# Binder substitutions at the surface of 7,8-dihydroneopterin aldolase

The target is 7,8-dihydroneopterin aldolase from Alphaproteobacteria.

Target sequence: MSDRIFLSNLCLYGFHGVMPEEKRLGQRFYIDLSCELDLAPAGQSDDYTRTVCYDALCQLAQEISDNGPFDLIETLGERIAQGILDRFALIRAVRVTVRKPSAPIRATLDHAGIEIRRQR

Starting binder: MKKLSAEEILEVIEAAMKKYENNESLEDIIEKVGVKNFKDLVQFLIDQIKKVSEEERELMDLYESVLKEADEDDDKIYYFQLKQLYVNVKEILR

The two are predicted to dock like this:
């Protein structure tokens, strides 16, 4: 299956991180989601109930972040991936990228991050 | 104080971050901006961001409150705030 619904660069503000300054000040995190499902039923019928709503994916990612903070962005990514698979039966696999552009690393870089894939 | 564009704010932030990361003095930047120290440089940048973006004001107020409680020698906090301001200004310019 190669059909997917995707979101790019979803911005979440959170207090995730192991460092005291991260827990105190928070920072922006950017999420990419790529969800694998069969889109033919929705596309052929024009029936919104046969697909997954972008807003619902955003809301779930936000809810999971708000249930934090977590020490690791690996945990954030894992919880988002599992939450998506648990809530949306149509989704067979999900790829989650979490980017951390303000990571307290003594180097100027665009971002550090993780990417995971989870499937049913 | 001089009013900076979002692009000029980003240039100051990037220069300050690179100086800190390389263990170089920020005194040239501090003097050029017309403030007294690293803490005041961060405060100056917060003030400038407020002038160029209404959307960032609430977050800048939070950063300002943390900055006011920090000691003058708390360079890790000031550097982390520069990294946060860097992201905020890049969002403004996007």
């Amino acid at each position: 299956m190669s059909d997917r619904i995707f979101l790019s660069n979803l911005c979440l503000y959170g207090f995730h991180g192991v460092m005291p300054e991260e827990k105190r000040l928070g920072q922006r995190f950017y999420i990419d989601l790529s969800c694998e499902l069969d889109l033919a039923p929705a596309g052929q019928s024009d029936d919104y109930t046969r697909t997954v709503c972008y807003d619902a994916l955003c809301q779930l990612a936000q809810e999971i972040s708000d249930n934090g903070p977590f020490d690791l962005i690996e945990t954030l990514g894992e919880r988002i991936a599992q939450g998506i698979l648990d809530r949306f039966a149509l989704i067979r696999a999900v790829r989650v990228t979490v980017r951390k552009p303000s990571a307290p690393i003594r180097a100027t870089l665009d971002h550090a991050g993780i990417e995971i894939r989870r499937q049913r | 104080m001089k009013k900076l564009s979002a692009e000029e704010i980003l240039e100051v932030i990037e220069a300050a971050m690179k100086k800190y990361e390389n263990n170089e003095s920020l005194e040239d930047i501090i003097e050029k901006v017309g403030v007294k120290n690293f803490k005041d440089l961060v405060q100056f940048l917060i003030d400038q961001i407020k002038k160029v973006s209404e959307e960032e004001r609430e977050l800048m107020d939070l950063y300002e409150s943390v900055l006011k409680e920090a000691d003058e020698d708390d360079d890790k906090i000031y550097y982390f705030q520069l990294k946060q301001l860097y992201v905020n200004v890049k969002e403004i310019l996007r």

Every structure and every judgment of binding here comes from computational prediction rather than measurement.

## 1. N23D and E91D

Binder N23 hydrogen-bonds to target R106, while binder E91 touches target R28 and hydrogen-bonds to Y30. With both changed to aspartate, the design is about as likely to bind, by the model, so the start remains the running best. D23 forms a salt bridge with R106, and D91 forms one with R28 while keeping the Y30 bond. These charge pairs may only repay the cost of displacing water.

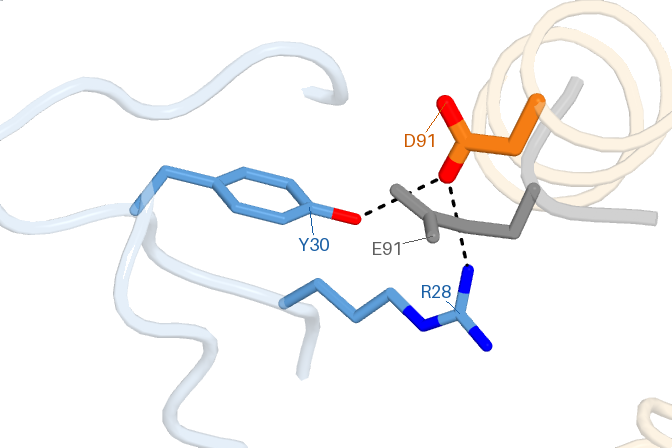
E91D beside target R28 and Y30, with the old side chain gray, the new one orange and target residues blue. Dashes in these pictures mark polar contacts in a single prediction; the description keeps to bonds found in a majority of the models.

## 2. E21Q and N88S

Binder E21, in helix 1, lies along target R106, A107 and T108, hydrogen-bonding to the last. Binder N88, in helix 5, hydrogen-bonds to target R28. The model finds this variant more likely to bind, and both substitutions carry forward. Q21 keeps the bond to the T108 side chain but not its backbone, and S88 only grazes R28. Binder L62 newly meets target Y13, but the contacts do not clearly explain the gain.

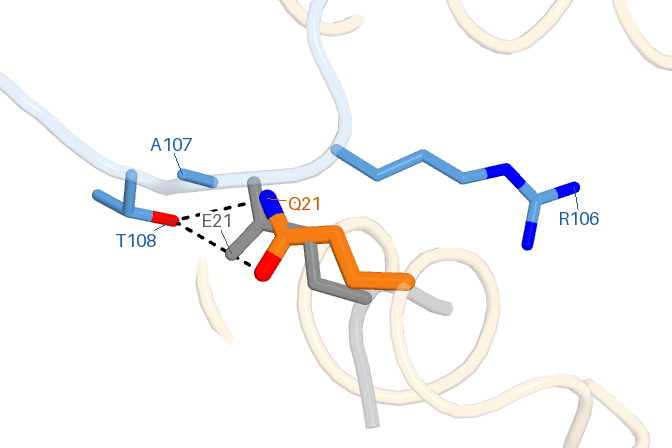
E21Q beside target R106, A107 and T108.

## 3. I77L and Q84N

In helix 5 of the running best, I77 skims target L25, and Q84 hydrogen-bonds to the backbone of target G26. Predicted binding becomes far more likely, making this the running best. L77 rests against target E21, while N84 keeps the G26 bond, touches target Q27 and bonds to S102. Binder D74 also gains a salt bridge with target R24. The shorter amide may fit better between the target's loops, though neither substitution is tested alone.

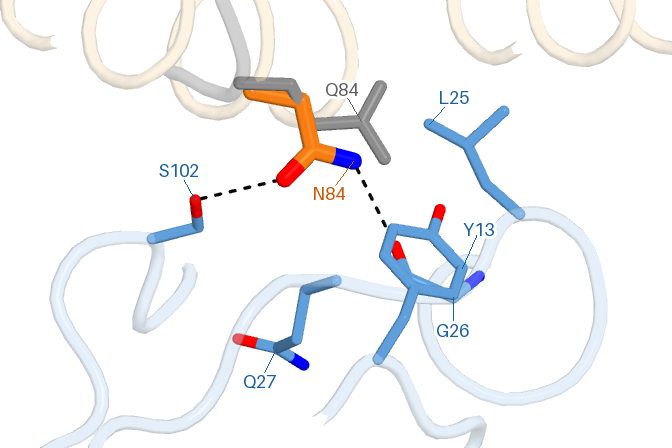
Q84N among target Y13, L25, G26, Q27 and S102.

## 4. F80R and S88V

Binder F80 nestles among target E21, E22, L25, G26, Q27, S102 and P104, and binder S88 now hydrogen-bonds to target R28. The variant is far less likely to bind, by the model, and is dropped. R80 pairs with E22 and bonds to Q27 but covers less of the patch, and V88 loses the R28 bond. Binder Y79 and K83 also lose bonds to the target backbone. Burying a charge in place of the ring may be costly.

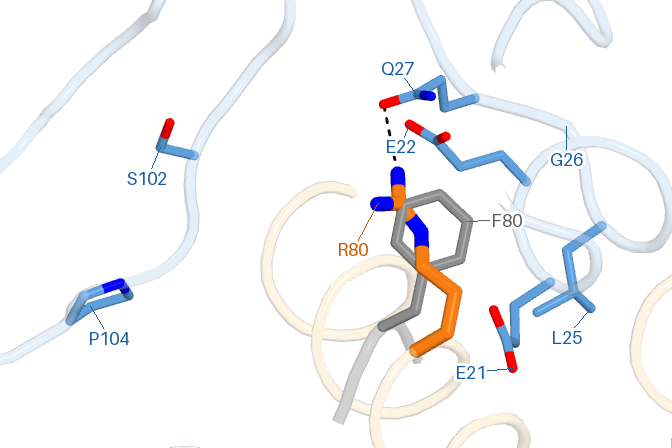
F80R among target E21, E22, L25, Q27 and P104.

## 5. Q21D and K83Y

Binder Q21 hydrogen-bonds to target A107 and T108, and binder K83 to the backbone of target A103, I105 and A107. By the model, these substitutions make binding less likely, and neither is kept. D21 touches only target I105, while Y83 bonds to target Q27 and P101. Binder Y20 and N23 release target R106, suggesting a loosened hold on that loop.

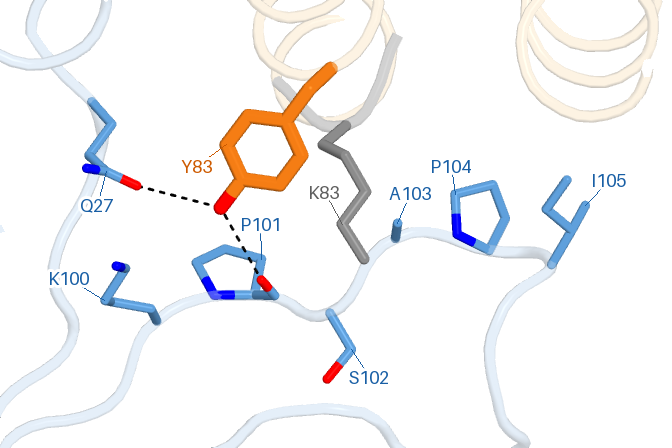
K83Y beside target Q27 and the stretch from K100 to I105.

## 6. Y86R

Binder Y86, in helix 5, makes only glancing contact with target T108 and L109. Arginine here makes the design more likely to bind in the prediction and joins the running best. R86 hydrogen-bonds to the L109 backbone. This lone substitution owns the gain, probably because its long, flexible side chain reaches a carbonyl that tyrosine does not.

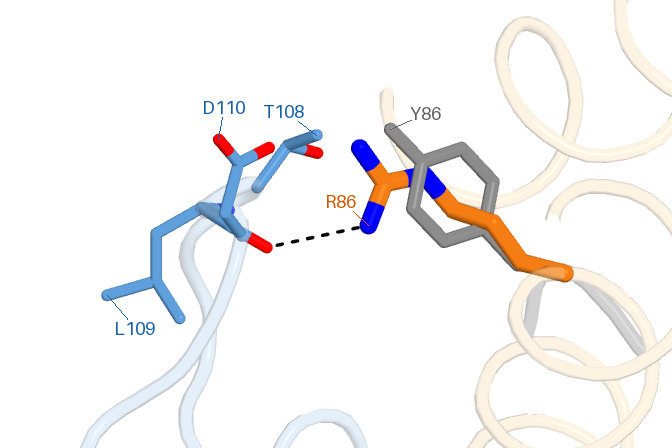
Y86R beside target T108, L109 and D110.

## 7. L59W and R86F

Binder L59, in helix 4, leans on target Y13, and binder R86 holds the backbone of target L109. The model rates the pair less likely to bind, so it is set aside. W59 spans target Y13 and R28, and F86 touches target T108 but cannot make the backbone bond. That loss is a plausible cause, consistent with step 6, although the bulky tryptophan may contribute.

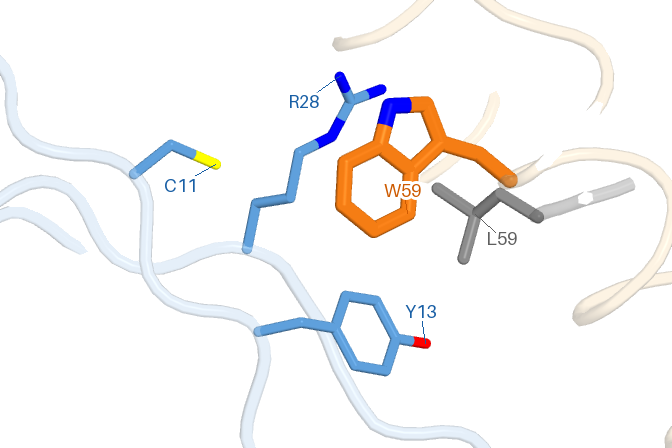
L59W beside target C11, Y13 and R28.

## 8. E31D and D74E

Binder E31, in helix 2, has no lasting contact with the target, whereas binder loop residue D74 pairs with target R24. The predicted likelihood of binding is essentially unchanged, and the running best stands. D31 stays off the interface and E74 keeps the salt bridge, which seems to tolerate either length of acid.

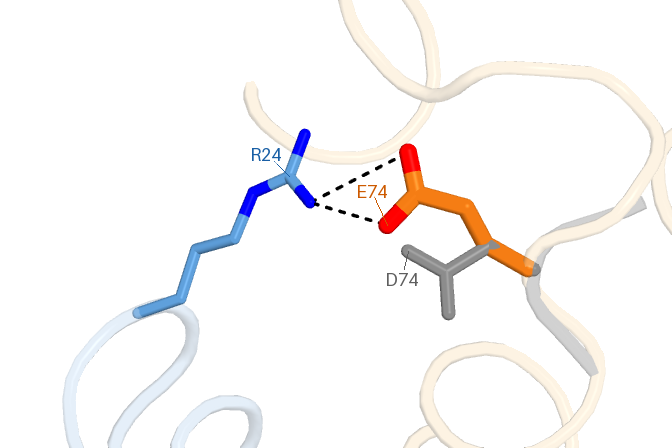
D74E beside target R24.

## 9. L59A and K90A

Binder L59 contacts target Y13, and binder K90 forms a salt bridge with target D110. Trimming both to alanine leaves the design about as likely to bind, by the model, and is not carried forward. Both contacts disappear, while binder Y63 settles against Y13. The salt bridge appears dispensable, and Y63 may compensate for the missing leucine.

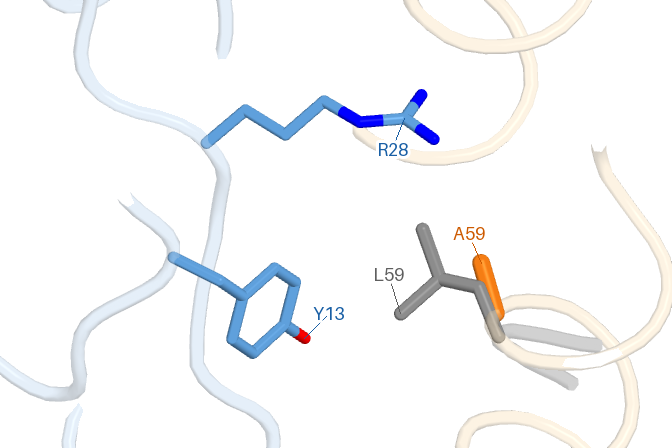
L59A beside target Y13 and R28.

## 10. K76F and F80L

Binder K76 just reaches target E21, while binder F80 fills the patch around target E22, L25 and S102. The model sees no clear difference in the chance of binding, and the running best stays. L80 touches only target E21 and P104, but F76 covers both of these and target M19. The new ring may make up for the smaller residue at position 80.

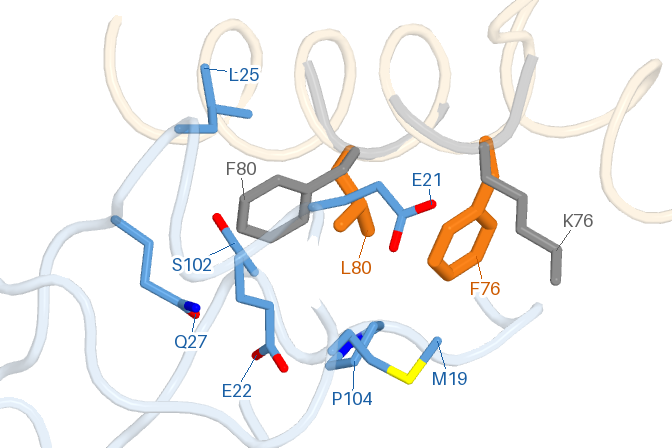
F80L and K76F near target M19, E21, L25 and P104.

## 11. F80L and N84H

Binder F80 again becomes leucine, this time as histidine replaces binder N84, which hydrogen-bonds to target G26 and S102. Binding is far less likely, by the model, and the pair is discarded. L80 touches target E21, L25 and P104, and H84 keeps the G26 bond but loses the one to S102. Histidine may fit poorly, or leucine may need the support of F76; the comparison with step 10 cannot separate these explanations.

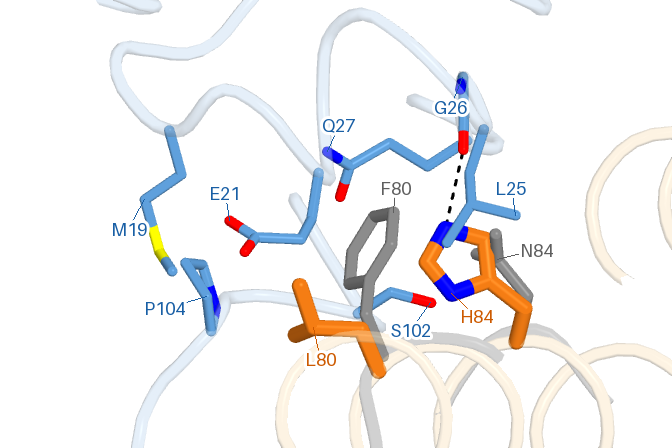
F80L and N84H among target E21, L25, G26, Q27, S102 and P104.

## 12. Q21E and Q81V

Binder Q21 hydrogen-bonds along target R106 to T108, and binder Q81 lies against target L25. The result is about equally likely to bind in the model and is not retained. V81 preserves the L25 contact, and binder E21 bonds to the side chain and backbone of T108. Either glutamate or glutamine seems to serve, which cautions against crediting step 2 to E21Q alone.

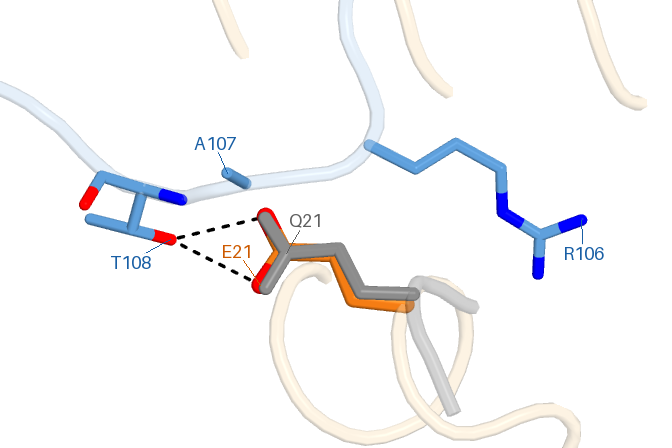
Q21E beside target R106, A107 and T108.

## 13. N23S

N23, in a binder loop, hydrogen-bonds to target R106. With serine, predicted binding is about as likely as before, so asparagine stays. S23 also bonds to R106, suggesting that a small polar group suffices.

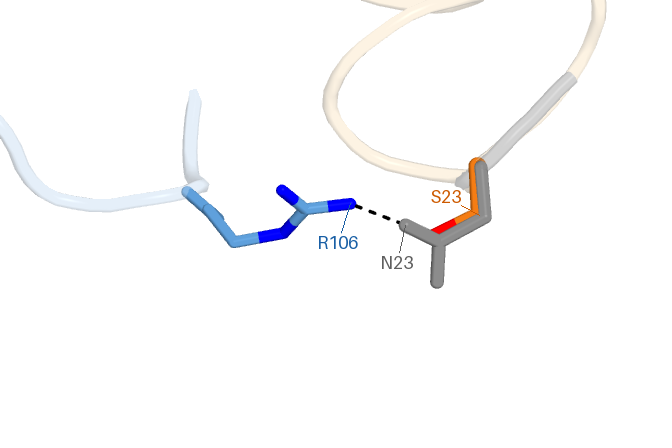
N23S beside target R106.

## 14. Y79Q and R86P

Binder Y79 hydrogen-bonds to the backbone of target I105 and lies against R106, while binder R86 bonds to target L109. The model makes this variant far less likely to bind, and it is rejected. It cannot be placed reliably on the target, so its contacts are unknown. Proline lacks a backbone amide hydrogen and may distort helix 5, and losing the tyrosine could add to the damage.

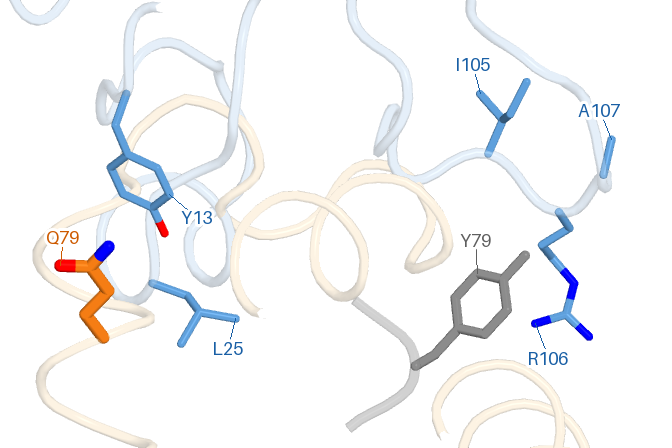
Y79Q, with the variant laid onto the earlier design's pose, near target I105, R106 and A107.

## 15. N23Y and L77R

Binder N23 bonds to target R106, and binder L77 sits against target E21. Together the substitutions lower the modelled likelihood of binding, and neither carries forward. Y23 still bonds to R106, but R77 hardly engages the target, and target R24 switches its salt bridge from binder D74 to E69. A positive charge near R24 may be a poor replacement for leucine's nonpolar contact.

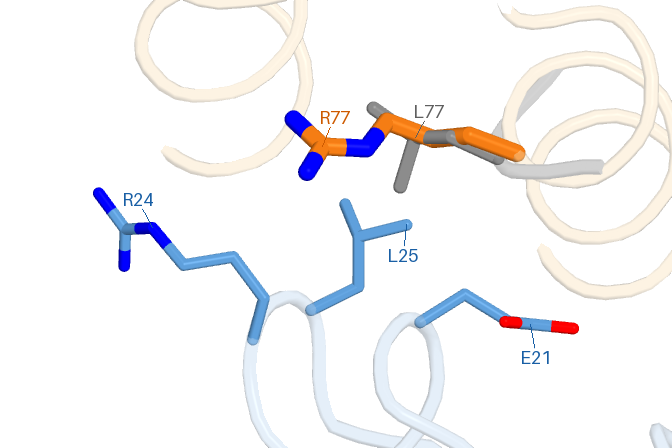
L77R beside target E21, R24 and L25.

## 16. Q21F and N84V

Both binder amides make hydrogen bonds, Q21 to target A107 and T108, and N84 to target G26 and S102. The variant is less likely to bind, by the model, leaving the running best in place. F21 still touches target R106 and A107, and V84 meets target L25 and Q27, but the side-chain bonds are gone. Nonpolar contact apparently fails to replace them at one or both sites.

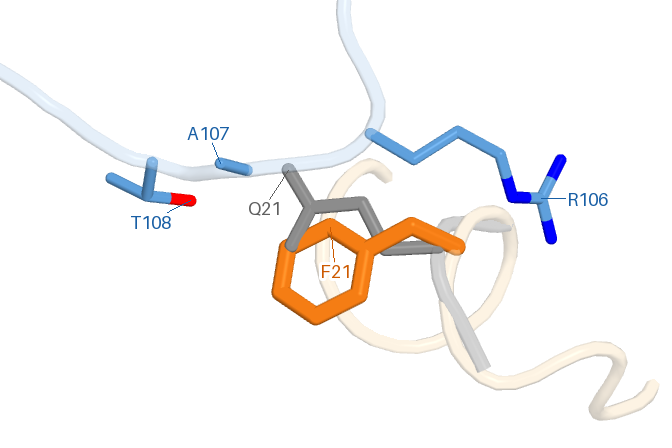
Q21F beside target R106, A107 and T108.

## 17. K83D

Binder K83 reaches into a target loop, hydrogen-bonding to the backbone of A103, I105 and A107. This single substitution makes binding far less likely in the model, and lysine is retained. D83 keeps only contact with target S102 and a bond to the A103 backbone. The loop's carbonyls probably favor a long, positive donor, whereas aspartate is short and negative.

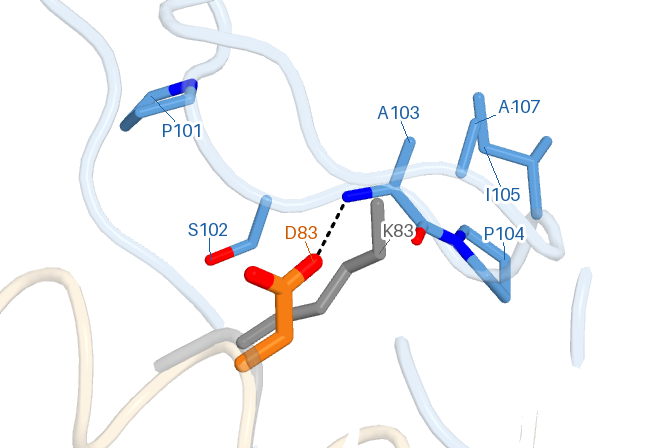
K83D among target S102, A103, P104, I105 and A107.

## 18. L59P and E91T

Binder L59 touches target Y13, and binder E91 hydrogen-bonds to target Y30. By the model, the chance of binding hardly moves, and the running best holds. Both contacts fade, as does the bond from binder S88 to target R28, while binder Y63 again closes on Y13. Tolerance of even proline suggests that this part of helix 4 contributes little.

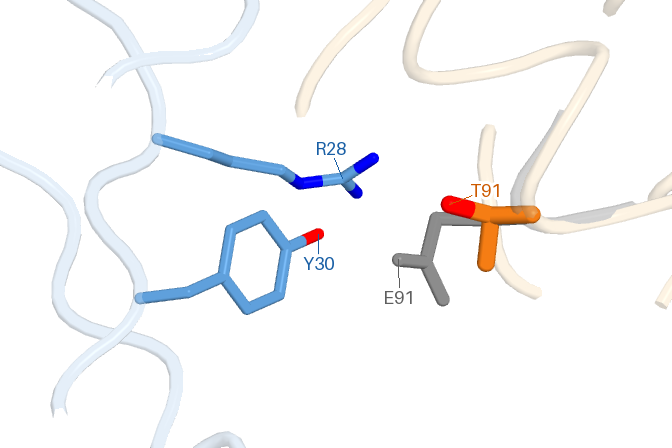
E91T beside target R28 and Y30.

## 19. L59V and L62Y

Binder L59 and L62 both rest on target Y13. The model judges the variant about as likely to bind, and it is not adopted. V59 largely withdraws, while Y62 keeps the Y13 contact and hydrogen-bonds to the backbone of target L25. Contacts lost at binder L77, Y79 and V87 may offset that addition.

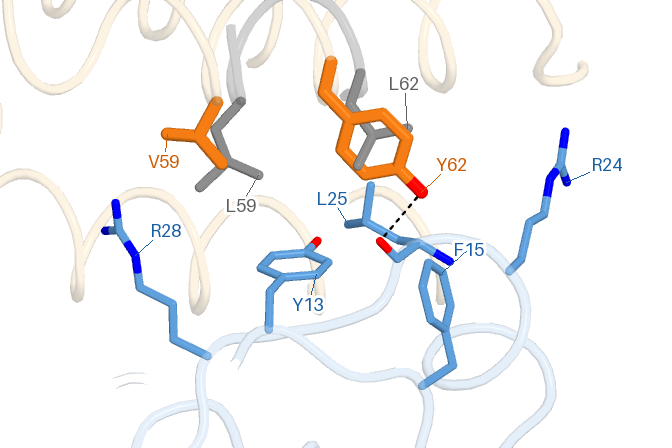
L62Y and L59V near target Y13, L25 and R28.

## What the predictions favor

The overall best is the design from step 6, carrying E21Q, I77L, Q84N, Y86R and N88S. By the model, it is far more likely to bind than the start, and its interface is predicted with confidence.

Final binder: MKKLSAEEILEVIEAAMKKYQNNESLEDIIEKVGVKNFKDLVQFLIDQIKKVSEEERELMDLYESVLKEADEDDDKLYYFQLKNLRVSVKEILR

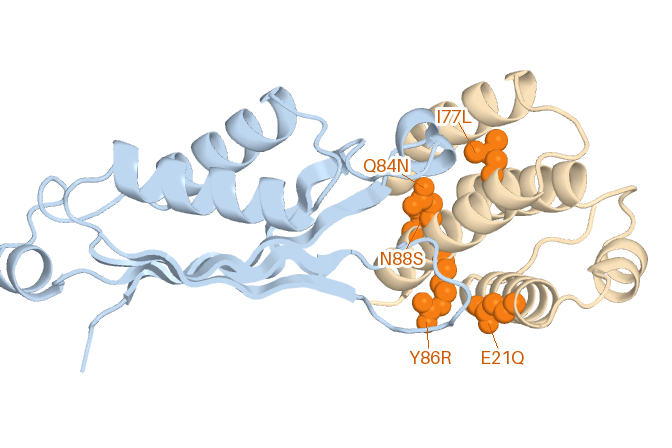
The final complex, with the target pale blue, the binder pale orange and side chains that differ from the start as orange spheres.

The predictions favor a binder whose helix 5 supplies hydrogen bonds to the backbone of the target loop from P101 to D110. The clearest evidence is for lysine at binder position 83 and arginine at 86, each tested by a single substitution. Paired substitutions point to a short amide at 84, bridging target G26 and S102, and to leucine at 77. They also support phenylalanine at 80, or leucine there with phenylalanine at 76, and more tentatively tyrosine at 79.

Glutamine or glutamate at binder position 21 suits target T108, and a small polar residue at 23 suffices for target R106. Binder positions 59, 90 and 91 are permissive, and added salt bridges bring no evident predicted benefit. The predictions disfavor aspartate at 83 and, within paired changes, tyrosine at 83, arginine at 77 or 80, histidine or valine at 84, aspartate or phenylalanine at 21, and proline or phenylalanine at 86.